Substitutions in an antibody Fv against a 2Fe-2S ferredoxin-type protein

The target is a 2Fe-2S ferredoxin-type domain-containing protein from unclassified Candidatus Gracilibacteria.

Target sequence: MITIKDSNGNILKELPADLNKTLLEQLTEAGIDIPAACYTGVCGACMCEIEKGSDKINKNFTGEEGFPTDETEVMTCIAGITDPDAEIILKNIY

Starting Fv, with VH and VL each numbered sequentially: VH: EVQLQQSGAELVRPGASVKLSCTASGFTSTKNFMHWVKQRPEQGLEWIGRIRPRSGRTRYAPKFQDKATITADTSSNTAYLQLSSLTSEDTAVYYCTRLDFYGPEVKYYWGQGTTLTVSS VL: DIQMTQTTSSLSASLGDRVTISCRASQDIKNLPNWYQQKPDGTVKLLIYYDGRLQSGVPSRFSGSGSGTDYSLTISNLEQEDIATYFCQQFSEPPLTFGGGTKLEIK

In silico complex, binder last:
């Protein structure tokens, strides 16, 4: 389960995890208008904060290195989920 | 309105170090990155590196890996560029830039530049 | 490293002209480059970012285009205030390299 919150903590969307897609792809298909530009994890447009489930996120899902992030952030354009039963909460998508 | 105010011009001797500052004001976004850029007339614009102020994580151009250190202080909204072992090659104008995200909109700002002169 | 090349270092044009400034990447950068304007006094601002978007306050006579490795900035209806040096920058991978710049002069 992926839960998406805005910068004020409001739940924007909840969706089932898909291990075959990037976080960005899943968010976009769910109708979340998250900006993306480089698709290499460098520009930061797609970056979100991880509230829960950072240990279930592969930050190198696409093979791109991108810009280094700590355990609280993820470049959604290059990241994926490693566990179909993971509880993932992303916030501050804007 | 976001503004980037850079520290004043510096005149320093070879071998010294210098720390330049860039203070941001007027922003409402917490999703931001700050970059440093070097400009010399014959060399154009050179990207030095980037910091995510919240985490302190940086990425540098390889050319500047051993020359520059970028830090940030979120309590004062200030980014710093420290340059070490100064030579005449470090004489340049240094710009800070700030990238702010407001939902799908992006705003990109440049500071006024700081002139560094290394007299040999 | 991705090299960004602006082969034309200076251009002269007349007021009202349409001007195209070229920028070539050494490899596919997967999107359009950023474009910056540096005025003679040293002031720099972003004109075009990401997929060709204009930054707020930039006149619509500026546009970015291109694909693969070849990119351009077009200035329609050239005005006196457009005297500047224009730089492209890729943001696909570090180091985030700039082109060498193209100085635009008005006759």
């Amino acid at each position: 389960m992926i839960t998406i919150k805005d910068s004020n903590g409001n739940i924007l969307k909840e969706l089932p995890a898909d291990l075959n897609k990037t976080l960005l792809e899943q968010l976009t298909e769910a109708g979340i208008d998250i900006p993306a530009a480089c698709y290499t994890g460098v520009c930061g447009a797609c970056m979100c904060e991880i509230e829960k489930g950072s240990d279930k996120i592969n930050k190198n899902f696409t093979g791109e290195e991108g810009f280094p992030t700590d355990e609280t952030e993820v470049m959604t354009c290059i990241a994926g989920i490693t566990d179909p039963d993971a509880e993932i909460i992303l916030k501050n998508i804007y | 309105e976001v503004q980037l105010q850079q520290s004043g011009a510096e005149l320093v001797r070879p071998g010294a170090s210098v720390k330049l500052s860039c203070t941001a004001s007027g922003f409402t976004s917490t999703k931001n990155f700050m970059h440093w850029v070097k400009q010399r007339p014959e060399q154009g614009l050179e990207w030095i590196g980037r910091i995510r102020p919240r985490s302190g994580r940086t990425r540098y151009a390889p050319k500047f890996q051993d020359k520059a250190t970028i830090t940030a202080d979120t309590s004062s909204n200030t980014a710093y560029l420290q340059l070490s072992s100064l030579t005449s090659e470090d004489t340049a104008v240094y710009y800070c830039t700030r990238l702010d995200f407001y939902g799908p909109e992006v705003k990109y700002y440049w500071g006024q530049g700081t002139t560094l002169t290394v007299s040999s | 490293d991705i090299q960004m090349t602006q082969t034309t270092s200076s251009l002269s044009a007349s007021l009202g002209d349409r001007v195209t400034i070229s920028c070539r990447a050494s490899q596919d950068i997967k999107n359009l480059p950023n474009w910056y304007q540096q005025k003679p006094d040293g002031t720099v601002k972003l004109l075009i970012y990401y997929d060709g978007r204009l930054q707020s306050g930039v006149p619509s006579r500026f546009s970015g285009s291109g694909s693969g490795t070849d990119y351009s900035l077009t200035i329609s209806n050239l005005e006196q205030e457009d005297i500047a040096t224009y730089f492209c920058q890729q943001f696909s991978e570090p180091p985030l390299t700039f082109g060498g710049g193209t100085k635009l002069e008005i006759k």

All structures and outcomes here are computed predictions, and none has been tested by experiment.

Candidate 1. Consider VH F33N. Does it raise, lower or preserve predicted binding? Result: It lowers it sharply. In the starting design, Phe33 of CDR-H1 rests against target Gly44, Met47 and Phe67. The variant cannot be placed reliably on the target, but a small, polar asparagine probably covers this nonpolar patch poorly.

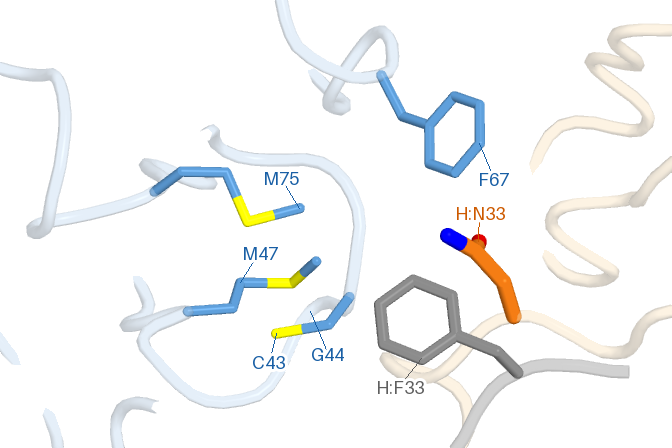
VH F33N near target Gly44, Met47 and Phe67, with the old side chain gray, the new one orange and target residues blue. Each close-up shows one of several predicted models, with close polar atoms joined by dashes; the text goes by what most predictions agree on, which may be fewer bonds.

Candidate 2. VH R54N with VL P94R: keep, cut or indifferent? Result: Cut; predicted binding is far worse. VH Arg54 forms salt bridges with target Glu49 and Glu73 and a hydrogen bond to Thr72, while VL Pro94 lies against target Val42. The new binding geometry is uncertain. Lost charge pairing or crowding near Val42 could be responsible, and the two cannot be separated.

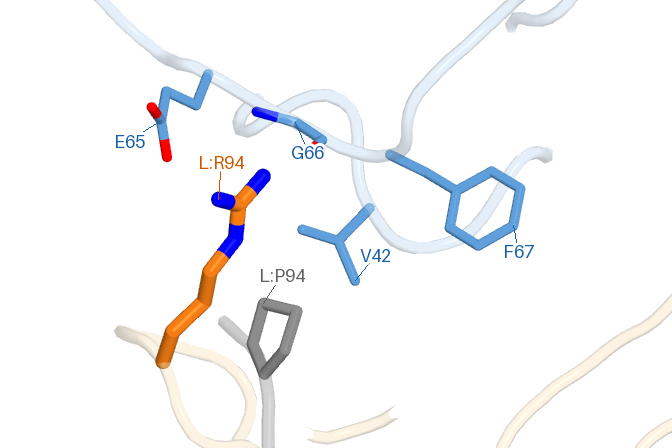
VL P94R laid onto the earlier design's pose, near target Val42, Glu65, Gly66 and Phe67.

Candidate 3. Is VH G103L predicted to bind more strongly? Result: No, it appears comparable, and glycine stays. Gly103 in CDR-H3 only grazes target Pro35 and Tyr94. Leucine makes fuller contact with Tyr94, to no evident benefit.

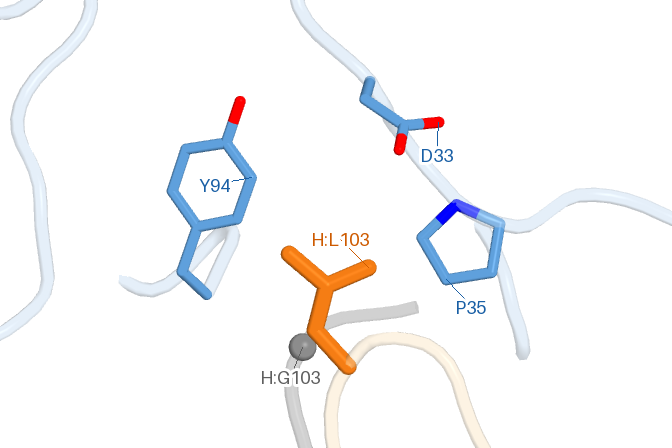
VH G103L near target Asp33, Pro35 and Tyr94.

Candidate 4. How is predicted binding affected by VL S92V? Result: Positively, and the substitution enters the working design. This CDR-L3 position keeps its backbone hydrogen bond to target Thr40, and valine adds packing against Cys38. That nonpolar contact plausibly explains the gain, which comes although VL Lys30 loses its salt bridge to target Glu64.

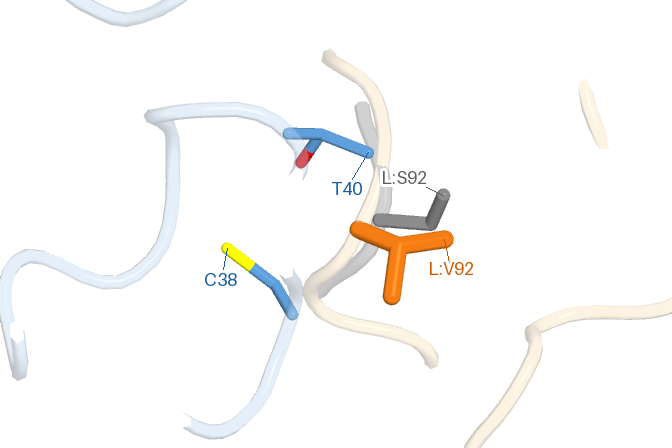
VL S92V beside target Cys38 and Thr40.

Candidate 5. Is the VL N31H version a better binder than the working design? Result: No, it is predicted to be much poorer. Asn31 in CDR-L1 hydrogen-bonds to the backbone of target Ala37. Histidine bonds to the Cys38 backbone instead and leans on Cys38 and Tyr39, while VL Phe91 loses contact with target Ala37 and Cys38. The larger ring may disturb its neighbour's packing.

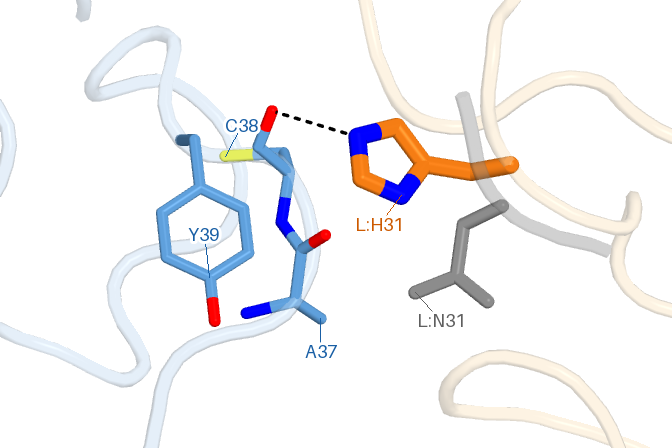
VL N31H beside target Ala37, Cys38 and Tyr39.

Candidate 6. Consider VH R59I. Does predicted binding rise, fall or hold? Result: It falls. Arg59 in CDR-H2 pairs with target Glu65, hydrogen-bonds to the Gly66 backbone and touches Phe67. Isoleucine contacts Phe67 and Pro68 but can make neither polar interaction, which likely accounts for the decline.

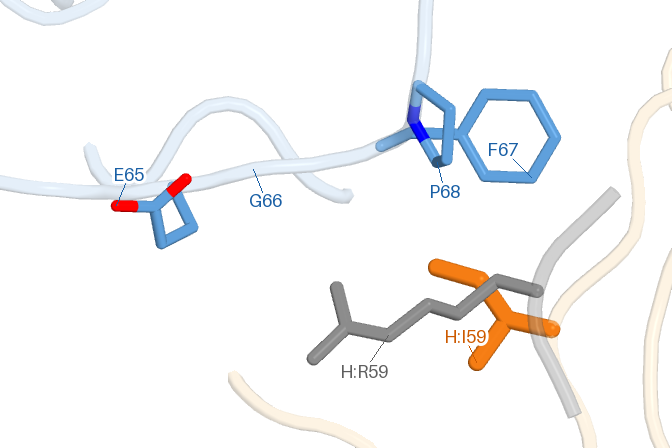
VH R59I near target Glu65, Gly66, Phe67 and Pro68.

Candidate 7. Make a call on VH R52M: keep, cut or indifferent? Result: Cut; modelled binding worsens greatly. Arg52 in CDR-H2 lies against target Met47 and Phe67 and forms a salt bridge with Glu73. No dependable complex emerges for methionine, which offers a long nonpolar chain but no charge for the glutamate.

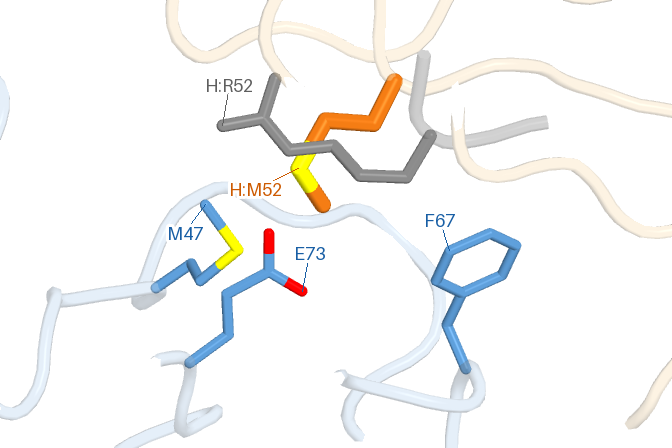
VH R52M near target Met47, Phe67 and Glu73.

Candidate 8. Is VH S55D predicted to bind more strongly? Result: No, it appears to bind far more weakly. Ser55 in CDR-H2 touches target Asp70. The variant's placement is unresolved, but repulsion between the two aspartates is a reasonable inference.

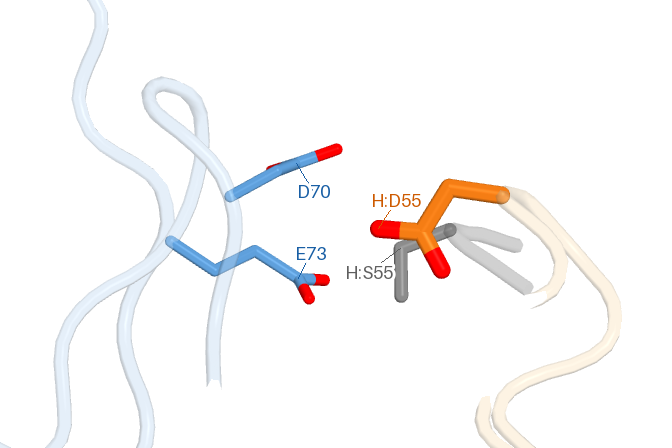
VH S55D laid onto the earlier design's pose, near target Asp70 and Glu73.

Candidate 9. How does VH P104W affect predicted binding? Result: Positively, so it joins the working design. Pro104 in CDR-H3 hardly reaches target Pro35. Tryptophan spreads across Asp33, Ile34, Pro35 and Ala36 and hydrogen-bonds to Asp33. Its broad ring seems to use loop surface that proline leaves uncovered.

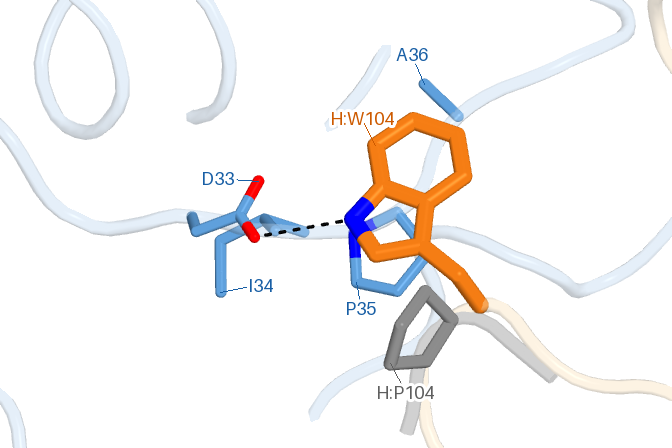
VH P104W beside target Asp33, Ile34, Pro35 and Ala36.

Candidate 10. Does VH I51V make a better binder than the working design? Result: No, they are predicted to be on par, and isoleucine stays. Either residue at this CDR-H2 position merely brushes target Phe67, so removing one carbon probably matters little.

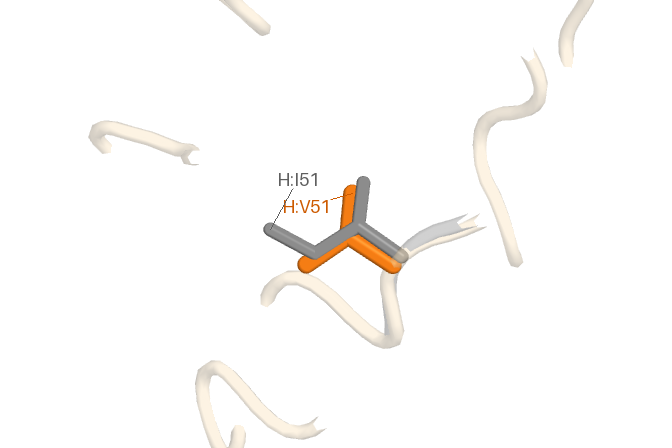
VH I51V, with no target residue close enough to be drawn.

Candidate 11. Consider VH W104D. Does it raise, lower or preserve predicted binding? Result: It lowers it. Aspartate retains contact with target Pro35 but gives up Asp33, Ile34 and Ala36, including the hydrogen bond. This supports the value of the large ring, and a negative charge near target Asp33 may add to the cost.

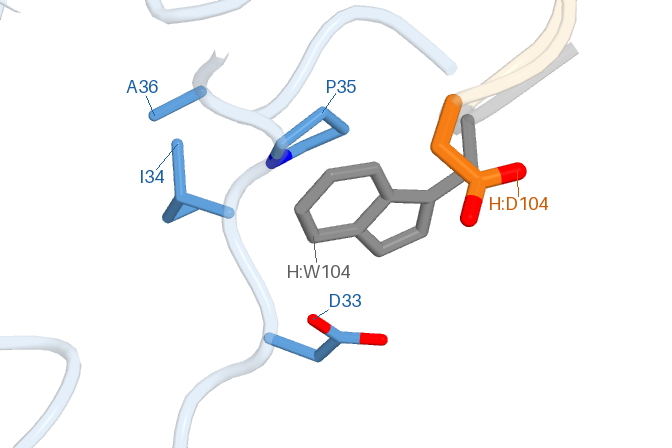
VH W104D beside target Asp33, Ile34, Pro35 and Ala36.

Candidate 12. VL Y50L: keep, cut or indifferent? Result: Indifferent; predicted binding is flat, and tyrosine stays. Tyr50 in CDR-L2 covers target Ala37 and Ala45, whereas leucine covers Ala37 and Cys38. With contacts both gained and lost elsewhere, the exchange looks even.

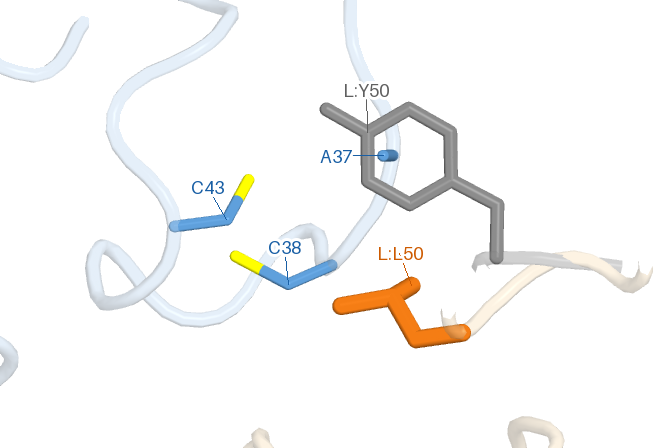
VL Y50L, with the old binder laid onto the new pose, near target Ala37, Cys38 and Cys43.

Candidate 13. Is VH R52M with VH T58V predicted to bind more strongly? Result: No, it appears much weaker. Met52 still touches target Met47, Phe67 and Glu73, but the salt bridge is gone, and VH Arg54 loses its own bridge to that glutamate. VH position 58 remains marginal, near target Pro68. Since R52M alone is also very damaging, the missing charge is the likelier cause.

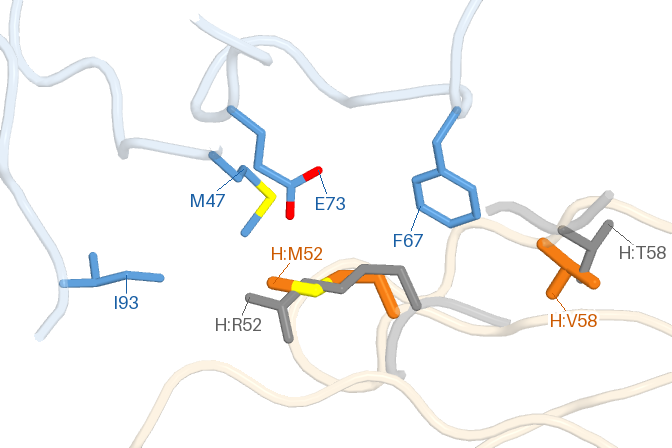
VH R52M and T58V, with target Met47, Phe67, Glu73 and Ile93.

Candidate 14. How is predicted binding affected by VH R57N? Result: It hardly changes, and arginine stays. Arg57 in CDR-H2 contacts target Phe67, Pro68 and Asp70 and hydrogen-bonds to the Thr69 backbone. Asparagine keeps the first two contacts and bonds to the Pro68 backbone, suggesting that charge is dispensable here.

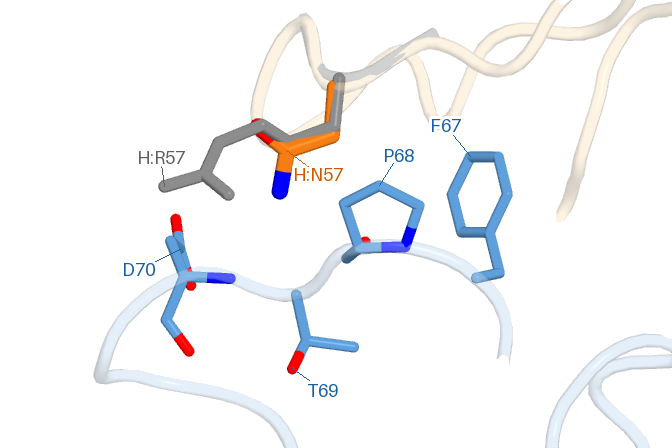
VH R57N beside target Phe67, Pro68, Thr69 and Asp70.

Candidate 15. Is the VL N31G version a better binder than the working design? Result: No, the prediction puts them level, and asparagine stays. Glycine forfeits the hydrogen bond to target Ala37 and makes no lasting contact. That bond therefore seems optional, which points to bulk as the trouble with histidine.

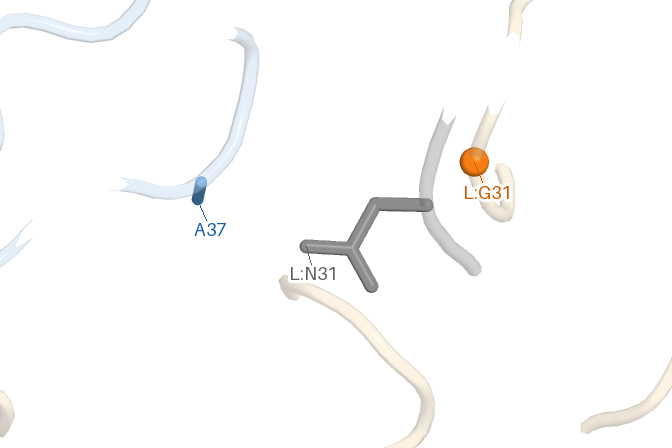
VL N31G beside target Ala37.

Candidate 16. Consider VH R52N. Does predicted binding rise, fall or hold? Result: It falls steeply. Asparagine keeps none of arginine's contacts with target Met47, Phe67 and Glu73. VH Phe33 also leaves target Phe67, and VH Arg50 switches its hydrogen bond from the backbone of target Val42 to that of Pro68. Arg52 may thus help hold the interface in register.

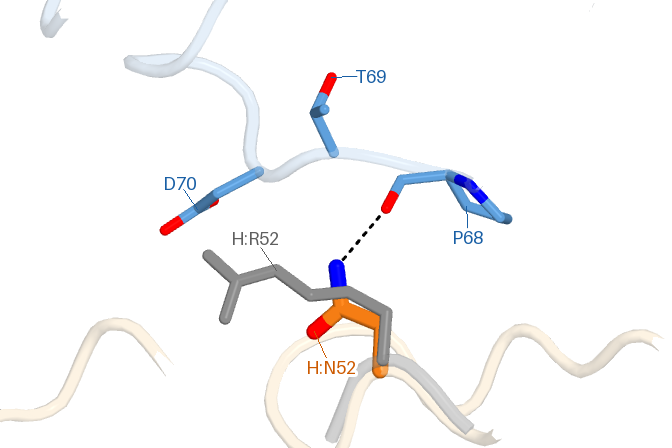
VH R52N, with the old binder laid onto the new pose, near target Pro68, Thr69 and Asp70.

Candidate 17. Make a call on VL L96P: keep, cut or indifferent? Result: Cut; predicted binding is much worse. Leu96 in CDR-L3 only skims target Val42. Proline meets target Phe67 instead, while VH Phe33 and Arg52 both lose that ring. Its constrained backbone may reshape the loop and shift how the target sits.

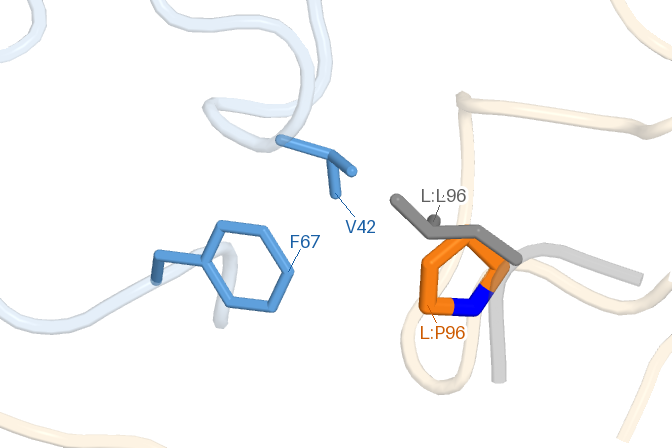
VL L96P near target Val42 and Phe67.

Candidate 18. Is VH K107E with VL K30R predicted to bind more strongly? Result: Yes, it appears stronger, and both substitutions are kept. VL Lys30 in CDR-L1 scarcely reaches target Glu64, whereas arginine forms a salt bridge with it and rests on Thr40. VH position 107 in CDR-H3 makes no persistent target contact either way. The contacts point to Arg30, but neither substitution is tested alone, so the gain belongs to the pair.

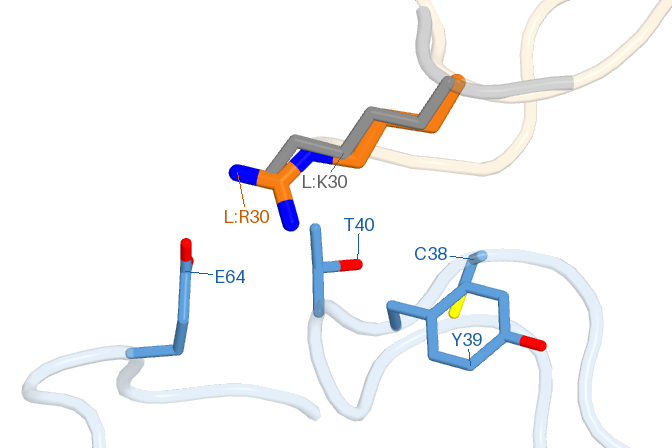
VL K30R near target Cys38, Tyr39, Thr40 and Glu64.

The best design overall carries VH P104W and K107E with VL K30R and S92V, and is predicted to bind far better than the starting Fv.

Final sequence: VH: EVQLQQSGAELVRPGASVKLSCTASGFTSTKNFMHWVKQRPEQGLEWIGRIRPRSGRTRYAPKFQDKATITADTSSNTAYLQLSSLTSEDTAVYYCTRLDFYGWEVEYYWGQGTTLTVSS VL: DIQMTQTTSSLSASLGDRVTISCRASQDIRNLPNWYQQKPDGTVKLLIYYDGRLQSGVPSRFSGSGSGTDYSLTISNLEQEDIATYFCQQFVEPPLTFGGGTKLEIK

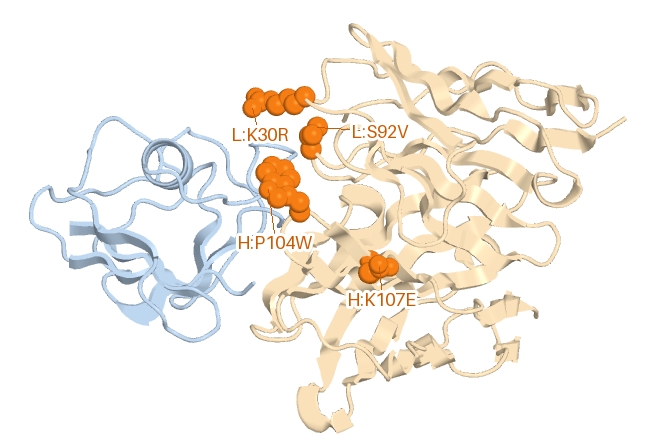
The whole final complex, with the target pale blue, the binder pale orange and side chains that differ from the start as orange spheres.

The predictions favor a binder that covers target Met47 and Phe67 and meets the nearby acids with positive charge. Aromatic VH Phe33 supplies cover, and VH Arg52 does both jobs. VH Arg59 pairs with target Glu65, and VH Arg54 with target Glu49 and Glu73, although Arg54 is never changed alone.

Along the target loop from Asp33 to Thr40, they favor a broad tryptophan ring at VH 104 and a compact nonpolar valine at VL 92. VL Arg30, reaching target Glu64, is favored together with VH Glu107. There is some latitude at VH 51, 57 and 103 and at VL 50, and VL 31 accepts asparagine or glycine.

The predictions argue against neutral replacements at VH 52 or 59, a small polar residue at VH 33, and aspartate at VH 55 or 104, near the target's own aspartates. They also disfavor histidine at VL 31 and proline at VL 96, where a new contact comes with the loss of established ones.